Engineer: One leucine, on a helix of an anti-sigma factor antagonist from an unclassified Rhodococcus, meets both the framework and CDR3 of our nanobody.

The target is: MNRNHDTRSVEVTTARDGSVLIVSVRGDLDLDSTPMLTAALDRALSQTMPSAVIVDLTEVAFLSSTGMTALIDTHRRIGALAVVSNGPATTRPLMLVGLDEMLSLHADLDTALAAVSS

The starting nanobody is: QVQLVETGGGLVQAGGSLRLSCATSGFTISGKILGWYRQAPGKERELVASIITDDTTLYADSVKGRFTISRDNAKNTISLEMNSLKPDDTAVYYCNILDFYRGYVENWGQGTQVTVSS

This is the structural model for those sequences.
Amino acid sequence: MNRNHDTRSVEVTTARDGSVLIVSVRGDLDLDSTPMLTAALDRALSQTMPSAVIVDLTEVAFLSSTGMTALIDTHRRIGALAVVSNGPATTRPLMLVGLDEMLSLHADLDTALAAVSS
Amino acid sequence: QVQLVETGGGLVQAGGSLRLSCATSGFTISGKILGWYRQAPGKERELVASIITDDTTLYADSVKGRFTISRDNAKNTISLEMNSLKPDDTAVYYCNILDFYRGYVENWGQGTQVTVSS
């Protein structure tokens, strides 16, 4: 199995905590795998529109510019987005390009939940 | 061998304009995340502007409405148009190109001095 360039190597799961949609990503977010995130969001948003979305990147091993574009597009669709990021593959790149404020970066899920519930 | 050369700095009076240019060699800028940063004496380097996608440019609040970042993929150059300059804009300006295809690689030039007199 070649997970680096196989869209089936990324794992996207969704859950709801009240009106907040939590989208958890495991693996690589690159050109080949990012459509799995987009598809999961499309399915969840077509059901009941959440009050906020949290994208949890704590198990993401690689975040490409394509993955960053998907996060920006999610922000534009929802308006109330937070991102959980605490690893070297995600936090430094997001801060360096200036996405930390737009995406509302938090080190853990509990702080992200608190921020979007205020 | 990757090289970045910033040009266009200089001394200008408050209210004036400058256009910075960043010539790149050793790789192409197409498909990459691009940024201009600045560092004033005794301060940390800060983001001025970034291009993340064709649809997404980010600006520091202190420069919004006055600065414009752009790229020319054919010429392999990145530009920063600076209008309505203020003494607080005095800094060394750096361009950076972030390559996130297989991980991120930070590419820094030597910078160009911008001095805005009151």

How do they fit together?

Analyst: Structures and outcomes here are all computed, not measured. Numbering is sequential along each chain, not an antibody scheme. That leucine is target Leu96, part of a hydrophobic surface with Met68, Ile72, Pro93, Val97 and Leu99, bordered by Ser65, Arg76 and Arg92. Every change is to the binder, made on the best design so far, the template.

Engineer: Ile52Val + Asp55Ser binds about as well as the template. True or false?

Analyst: True, as predicted, so the template stays. In CDR2, the shorter Val52 keeps target Ile72 and Val97 but loses Leu99. Position 55 only grazes target Arg76 either way.

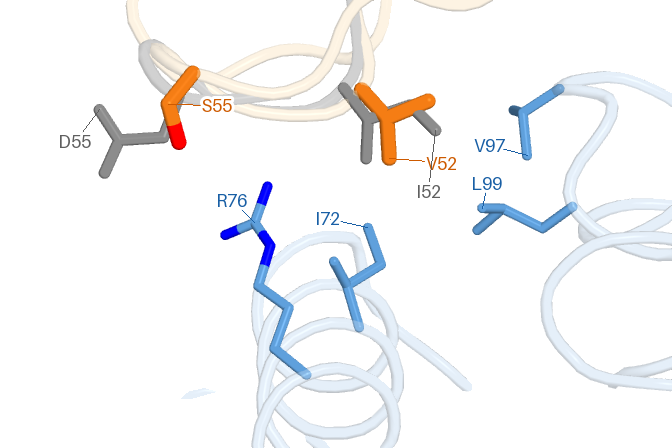
Ile52Val + Asp55Ser by target Ile72, Arg76, Val97 and Leu99, with old side chains gray, new ones orange and target residues blue. The close-ups each come from a single predicted structure, whose polar contacts are dashed; the text counts only contacts that most of the models share.

Engineer: Is Asn96Met expected to enhance or reduce affinity?

Analyst: Expected to enhance it, and it enters the template. At the base of CDR3, asparagine hardly reaches target Leu96. Methionine packs against it, probably a better partner for a nonpolar side chain.

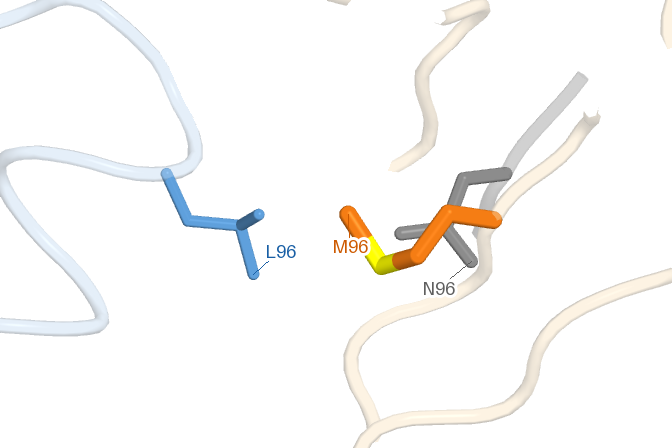
Asn96Met beside target Leu96.

Engineer: Would Ile52Trp + Arg102Glu + Gly103Tyr be a stronger or weaker candidate?

Analyst: Much weaker, it seems. Trp52 adds target Met68, but binder Ser50, Thr53 and Met96 lose their packing, perhaps displaced by the added bulk. Glu102 and Tyr103 merely brush target Phe62.

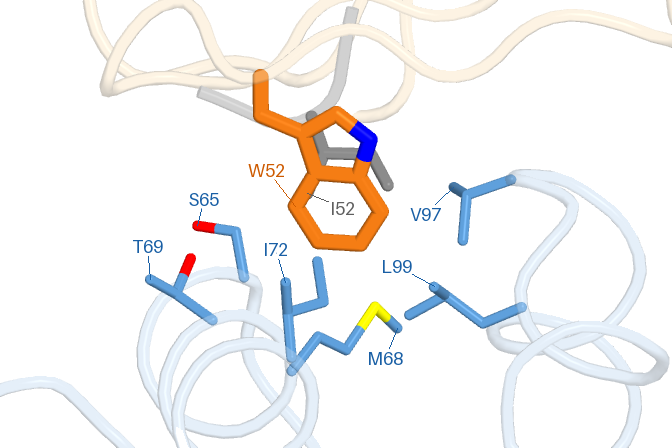
Ile52Trp among target Met68, Ile72, Val97 and Leu99.

Engineer: Is Ser50Tyr tolerated without loss of affinity?

Analyst: No, the predicted loss is large. This CDR2 serine hydrogen-bonds to the backbone of target Val97, and with tyrosine no reliable complex emerges. A rigid ring may not fit there.

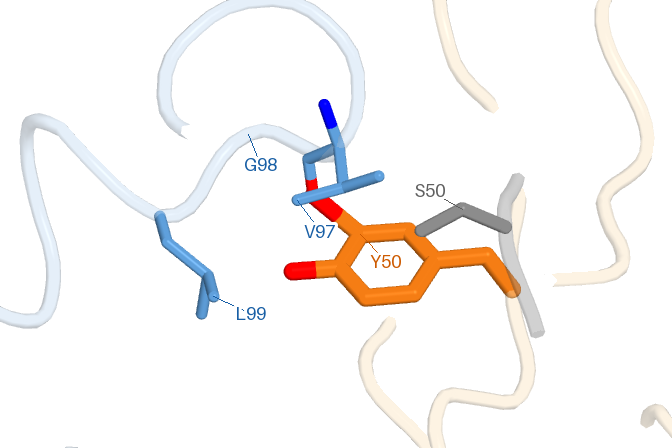
Ser50Tyr near target Val97, Gly98 and Leu99.

Engineer: Say whether Ile33Phe + Leu98Phe raises binding.

Analyst: It doesn't; predicted binding falls sharply. Phe33 in CDR1 keeps the same partners and Phe98 in CDR3 adds target Leu96, while binder Phe100 loses target Leu63. Those contacts hardly explain the drop.

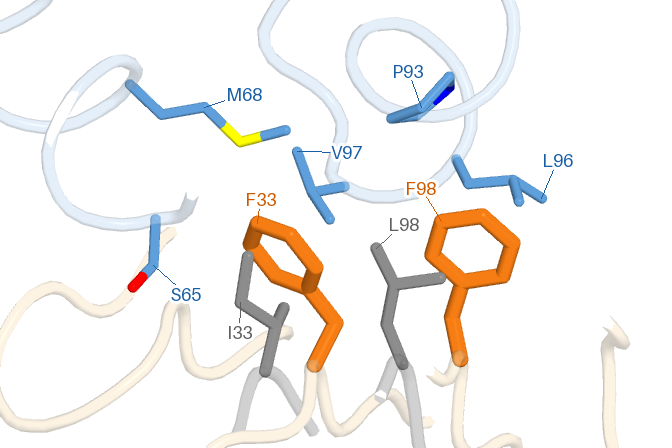
Ile33Phe + Leu98Phe with target Ser65, Met68, Pro93, Leu96 and Val97.

Engineer: With Gly31Leu + Leu58Phe, would binding get stronger?

Analyst: No, it is predicted to weaken greatly. Leu31 finds no stable partner. Phe58 trades target Gly98 for Ile72 and Val97, while binder Ile52 loses Ile72 and Thr53 loses target Thr69, suggesting crowding along CDR2.

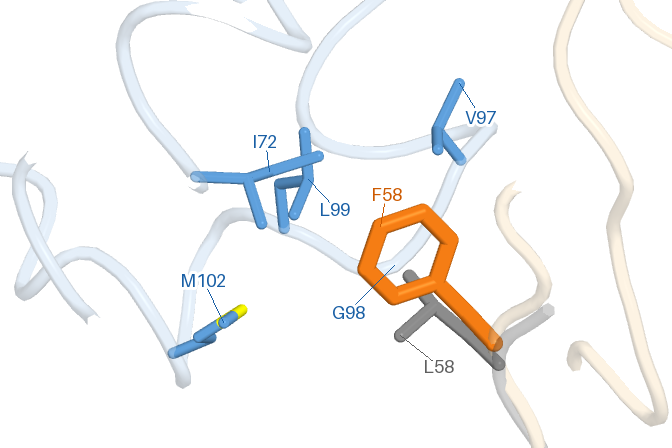
Leu58Phe near target Ile72, Val97, Gly98 and Leu99.

Engineer: Ser50Arg + Phe100Glu + Tyr104Trp matches the template. True or false?

Analyst: False; it is predicted to bind better and becomes the template. The pose shifts. Arg50 hydrogen-bonds to the backbone of target Leu96 as well as Val97. Glu100 gives up phenylalanine's hydrophobic packing to bond with the backbone and side chain of target Ser65. Trp104 spreads over target Met68, Pro93 and Val97, and its backbone bonds to Arg92. The three share the credit.

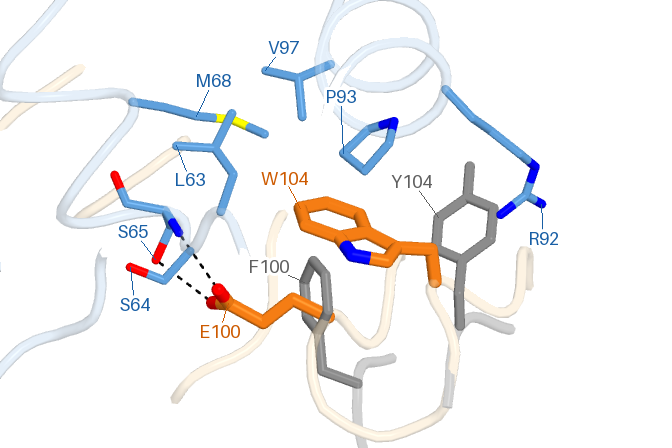
Tyr104Trp + Phe100Glu by target Ser65, Met68, Arg92, Pro93 and Val97, with the old binder laid onto the new pose.

Engineer: Should Arg50His + Trp104Leu enhance or reduce affinity?

Analyst: A large reduction is expected. His50 loses both backbone hydrogen bonds, and Leu104 retains only target Pro93. Either loss could matter.

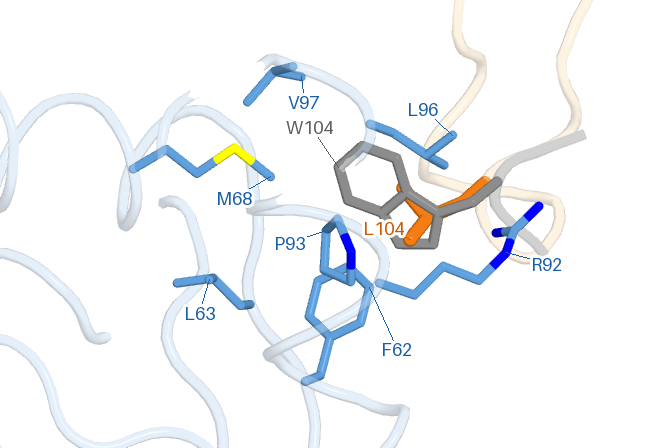
Trp104Leu near target Met68, Arg92, Pro93 and Val97.

Engineer: Does Thr57Ser + Leu98Met make a stronger or weaker candidate?

Analyst: Far weaker, by prediction. Position 57 stays marginal and Met98 adds target Val97. However, binder Ile33 loses Val97, and both the Trp104 hydrogen bond and Glu106 salt bridge to target Arg92 disappear, possibly because CDR3 settles differently.

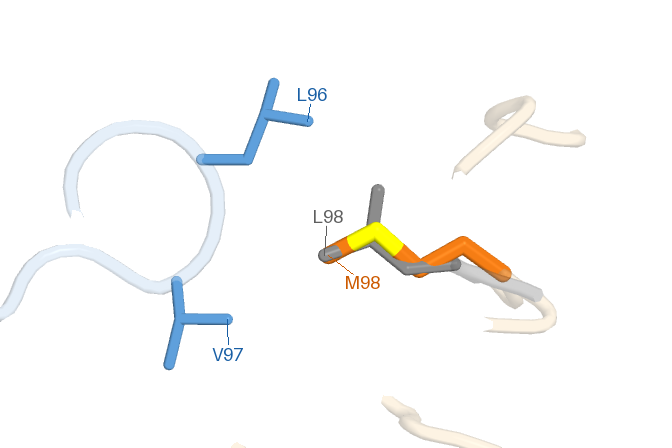
Leu98Met beside target Leu96 and Val97.

Engineer: Is Leu98Tyr + Glu100Thr + Tyr101Phe tolerated?

Analyst: No, predicted affinity drops steeply, with no dependable pose. The original residues meet target Leu96, Ser65 and Phe62 respectively. Losing glutamate's hydrogen bonds is one possible cause, but it isn't isolated.

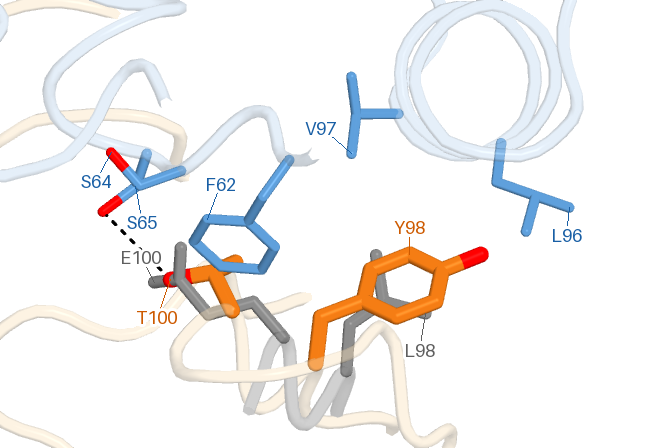
Glu100Thr + Leu98Tyr near target Ser65, Leu96 and Val97.

Engineer: Tell me whether Ile33Val + Arg50Ser + Thr56Ile raises binding.

Analyst: It doesn't; predicted binding is flat, and the template stands. Val33 loosens its contacts, while Ser50 keeps just the bond to target Val97. Ile56 exchanges a hydrogen bond to target Thr69 for packing on Thr69 and Ile72, which may compensate.

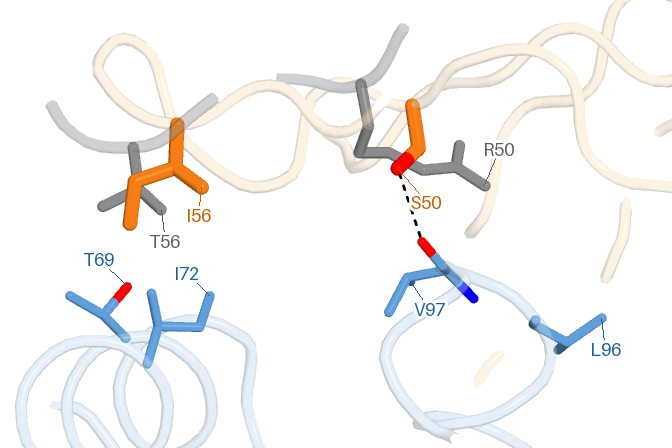
Arg50Ser + Thr56Ile with target Thr69, Ile72, Leu96 and Val97.

Engineer: If the binder carried Thr53Ser + Leu58Asp + Leu98Tyr, would binding strengthen?

Analyst: No, modelled binding stays about level, so nothing is kept. Ser53 leaves target Ser65 and Asp58 leaves Leu99, but Tyr98 covers both Leu96 and Val97, and new hydrogen bonds reach Ser65 and Arg76. So position 98 can accept a ring.

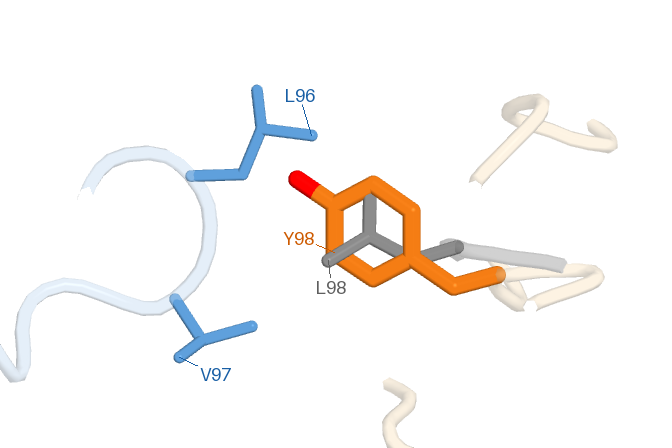
Leu98Tyr beside target Leu96 and Val97.

Engineer: Thr56Leu + Leu98Phe binds about as well as the template. True or false?

Analyst: False; it is predicted to bind better, and both changes join the template. Leu56 drops the bond to target Thr69 and settles against nonpolar Ile72 and Met102. Phe98 spans target Leu96 and Val97. The backbones of binder Gly31 and Asp55 bond to target Ser65 and Arg76, though Tyr37 loses its bond to Leu96. Phe98 fared badly earlier, but alongside Phe33 and on another template, so context probably matters.

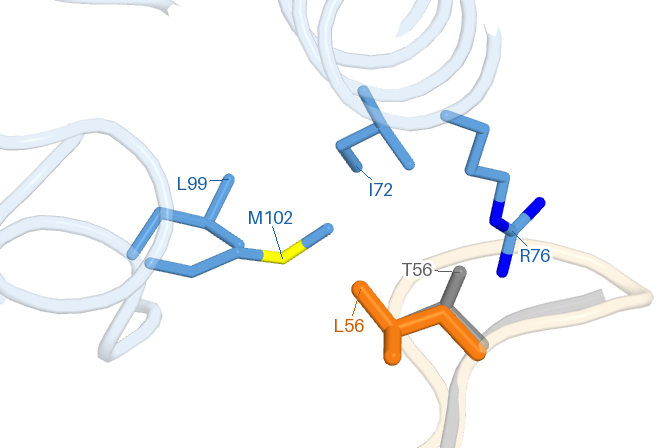
Thr56Leu by target Ile72, Arg76, Leu99 and Met102, with the old binder laid onto the new pose.

Engineer: Is Met96Asn + Glu100Phe expected to enhance or reduce affinity?

Analyst: Expected to reduce it greatly; restoring these starting residues leaves no credible pose. Binder Met96 has no stable target contact by now, so the Glu100 bonds to target Ser65 are the likelier loss, although methionine could support the loop.

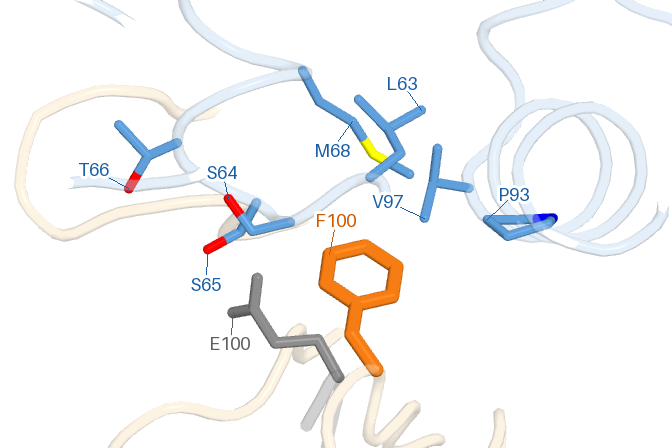
Glu100Phe near target Ser64, Ser65 and Met68.

Engineer: Would Arg50Trp + Thr53Asn + Tyr101Phe be stronger or weaker?

Analyst: Much weaker, it appears. Trp50 preserves the contacts with target Val97, but Asn53 only skims Thr69 and Phe101 lets go of Phe62. The binder's backbone bonds to target Ser65 and Arg76 also vanish, evidently not offset by regained bonds to Leu96 and Arg92.

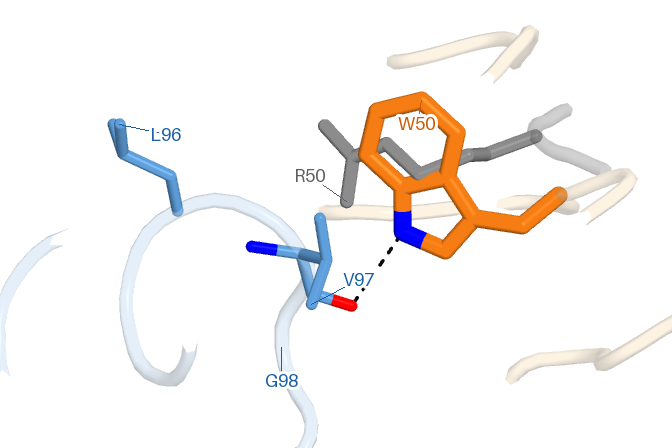
Arg50Trp beside target Leu96, Val97 and Gly98.

Engineer: Is Asp55Thr + Leu58Gly + Tyr101Trp tolerated without losing affinity?

Analyst: No, predicted affinity falls. Thr55 adds a side-chain bond to target Arg76, Trp101 reaches Asp30 as well as Phe62, and Gly58 gives up only faint contacts. The contacts don't account for this result.

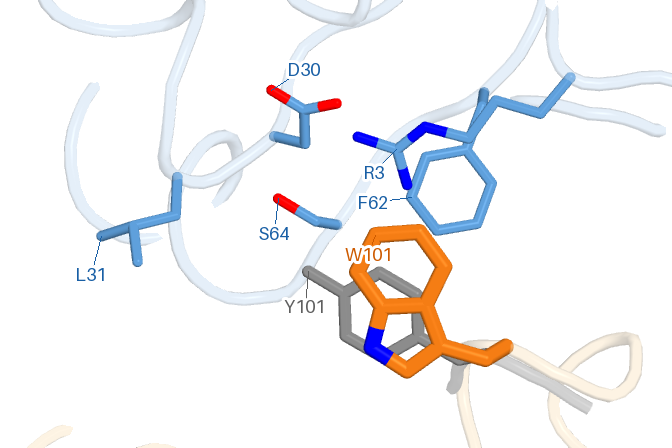
Tyr101Trp near target Asp30 and Phe62.

Engineer: Say whether Trp104Ser raises binding.

Analyst: It doesn't; it lowers predicted binding drastically, leaving no trustworthy pose. Tryptophan lies across target Ser64, Met68, Pro93 and Val97, a surface that small, polar serine presumably cannot cover.

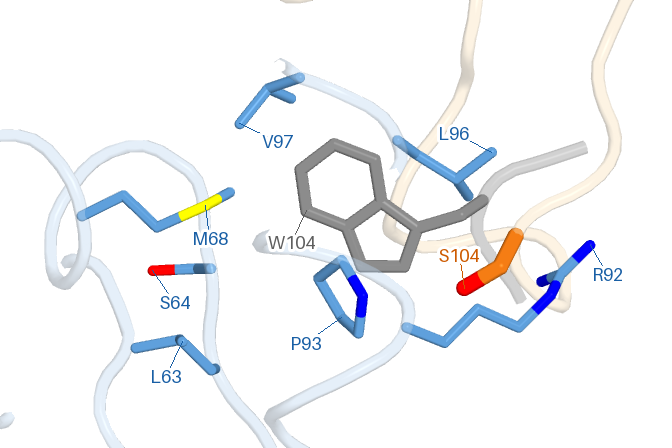
Trp104Ser near target Ser64, Met68, Pro93 and Val97.

Engineer: Would Gly31Pro + Thr53Val + Phe98Leu strengthen binding?

Analyst: No, it is predicted to weaken severely. Proline, which has no backbone NH and restricts the loop, loses the bond to target Ser65. Val53 still meets target Thr69, but Leu98 scarcely reaches Leu96 and Val97, and binder Asp55 releases target Arg76.

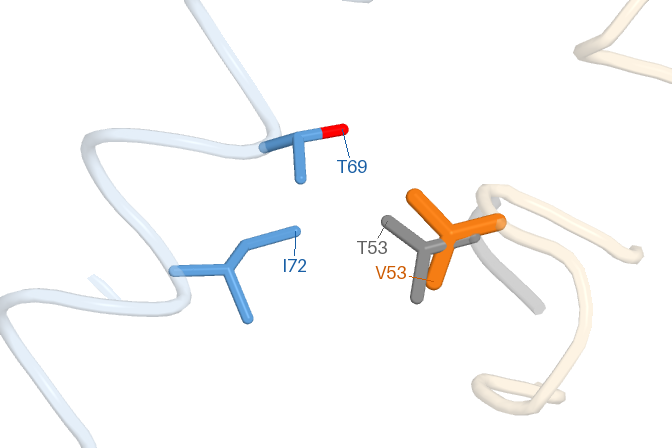
Thr53Val beside target Thr69 and Ile72.

Engineer: Trp104Val and the template bind about equally. True or false?

Analyst: False; it is predicted to bind far worse, with no reliable pose. Valine is hydrophobic but short, so covering target Met68, Pro93 and Val97 seems to require a broad ring.

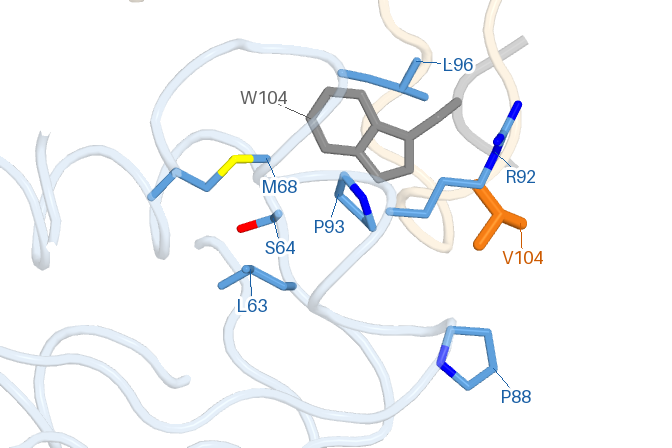
Trp104Val near target Ser64, Met68, Arg92 and Pro93.

Engineer: Which design is best overall?

Analyst: The one carrying Ser50Arg + Thr56Leu + Asn96Met + Leu98Phe + Phe100Glu + Tyr104Trp. It has a confidently modelled interface and is predicted to bind far better than the start.

Its sequence is: QVQLVETGGGLVQAGGSLRLSCATSGFTISGKILGWYRQAPGKERELVARIITDDLTLYADSVKGRFTISRDNAKNTISLEMNSLKPDDTAVYYCMIFDEYRGWVENWGQGTQVTVSS

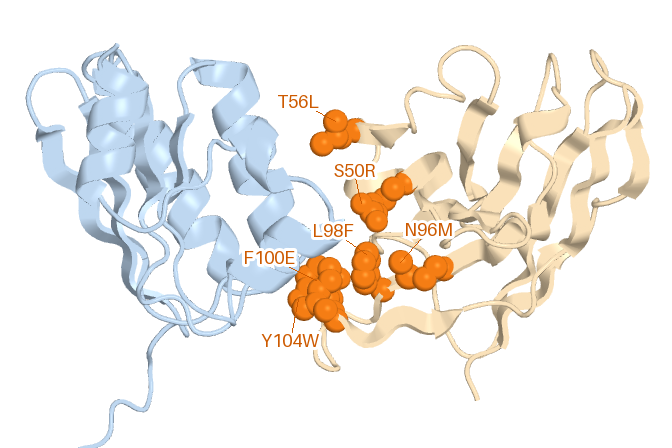
The whole final complex, target pale blue and binder pale orange, with side chains that differ from the start as orange spheres.

Engineer: What does this target want from a binder?

Analyst: The predictions favor a covered hydrophobic center with hydrogen bonds around it. The clearest need is a large aromatic at binder position 104, over target Met68, Pro93 and Val97. They also favor Phe98 against target Leu96 and Val97, a branched hydrophobe at 56 by target Ile72, and Glu100 bonding to target Ser65, though these arrive in combinations. Methionine is preferred to asparagine at 96, and either arginine or serine at 50 can bond to the target's Val97 backbone.

They argue against small residues at 104 and tyrosine at 50. With less certainty, since other changes come along, they disfavor other rings at 50, added bulk at 33, 52 or 58, and replacing Gly31 or Glu100.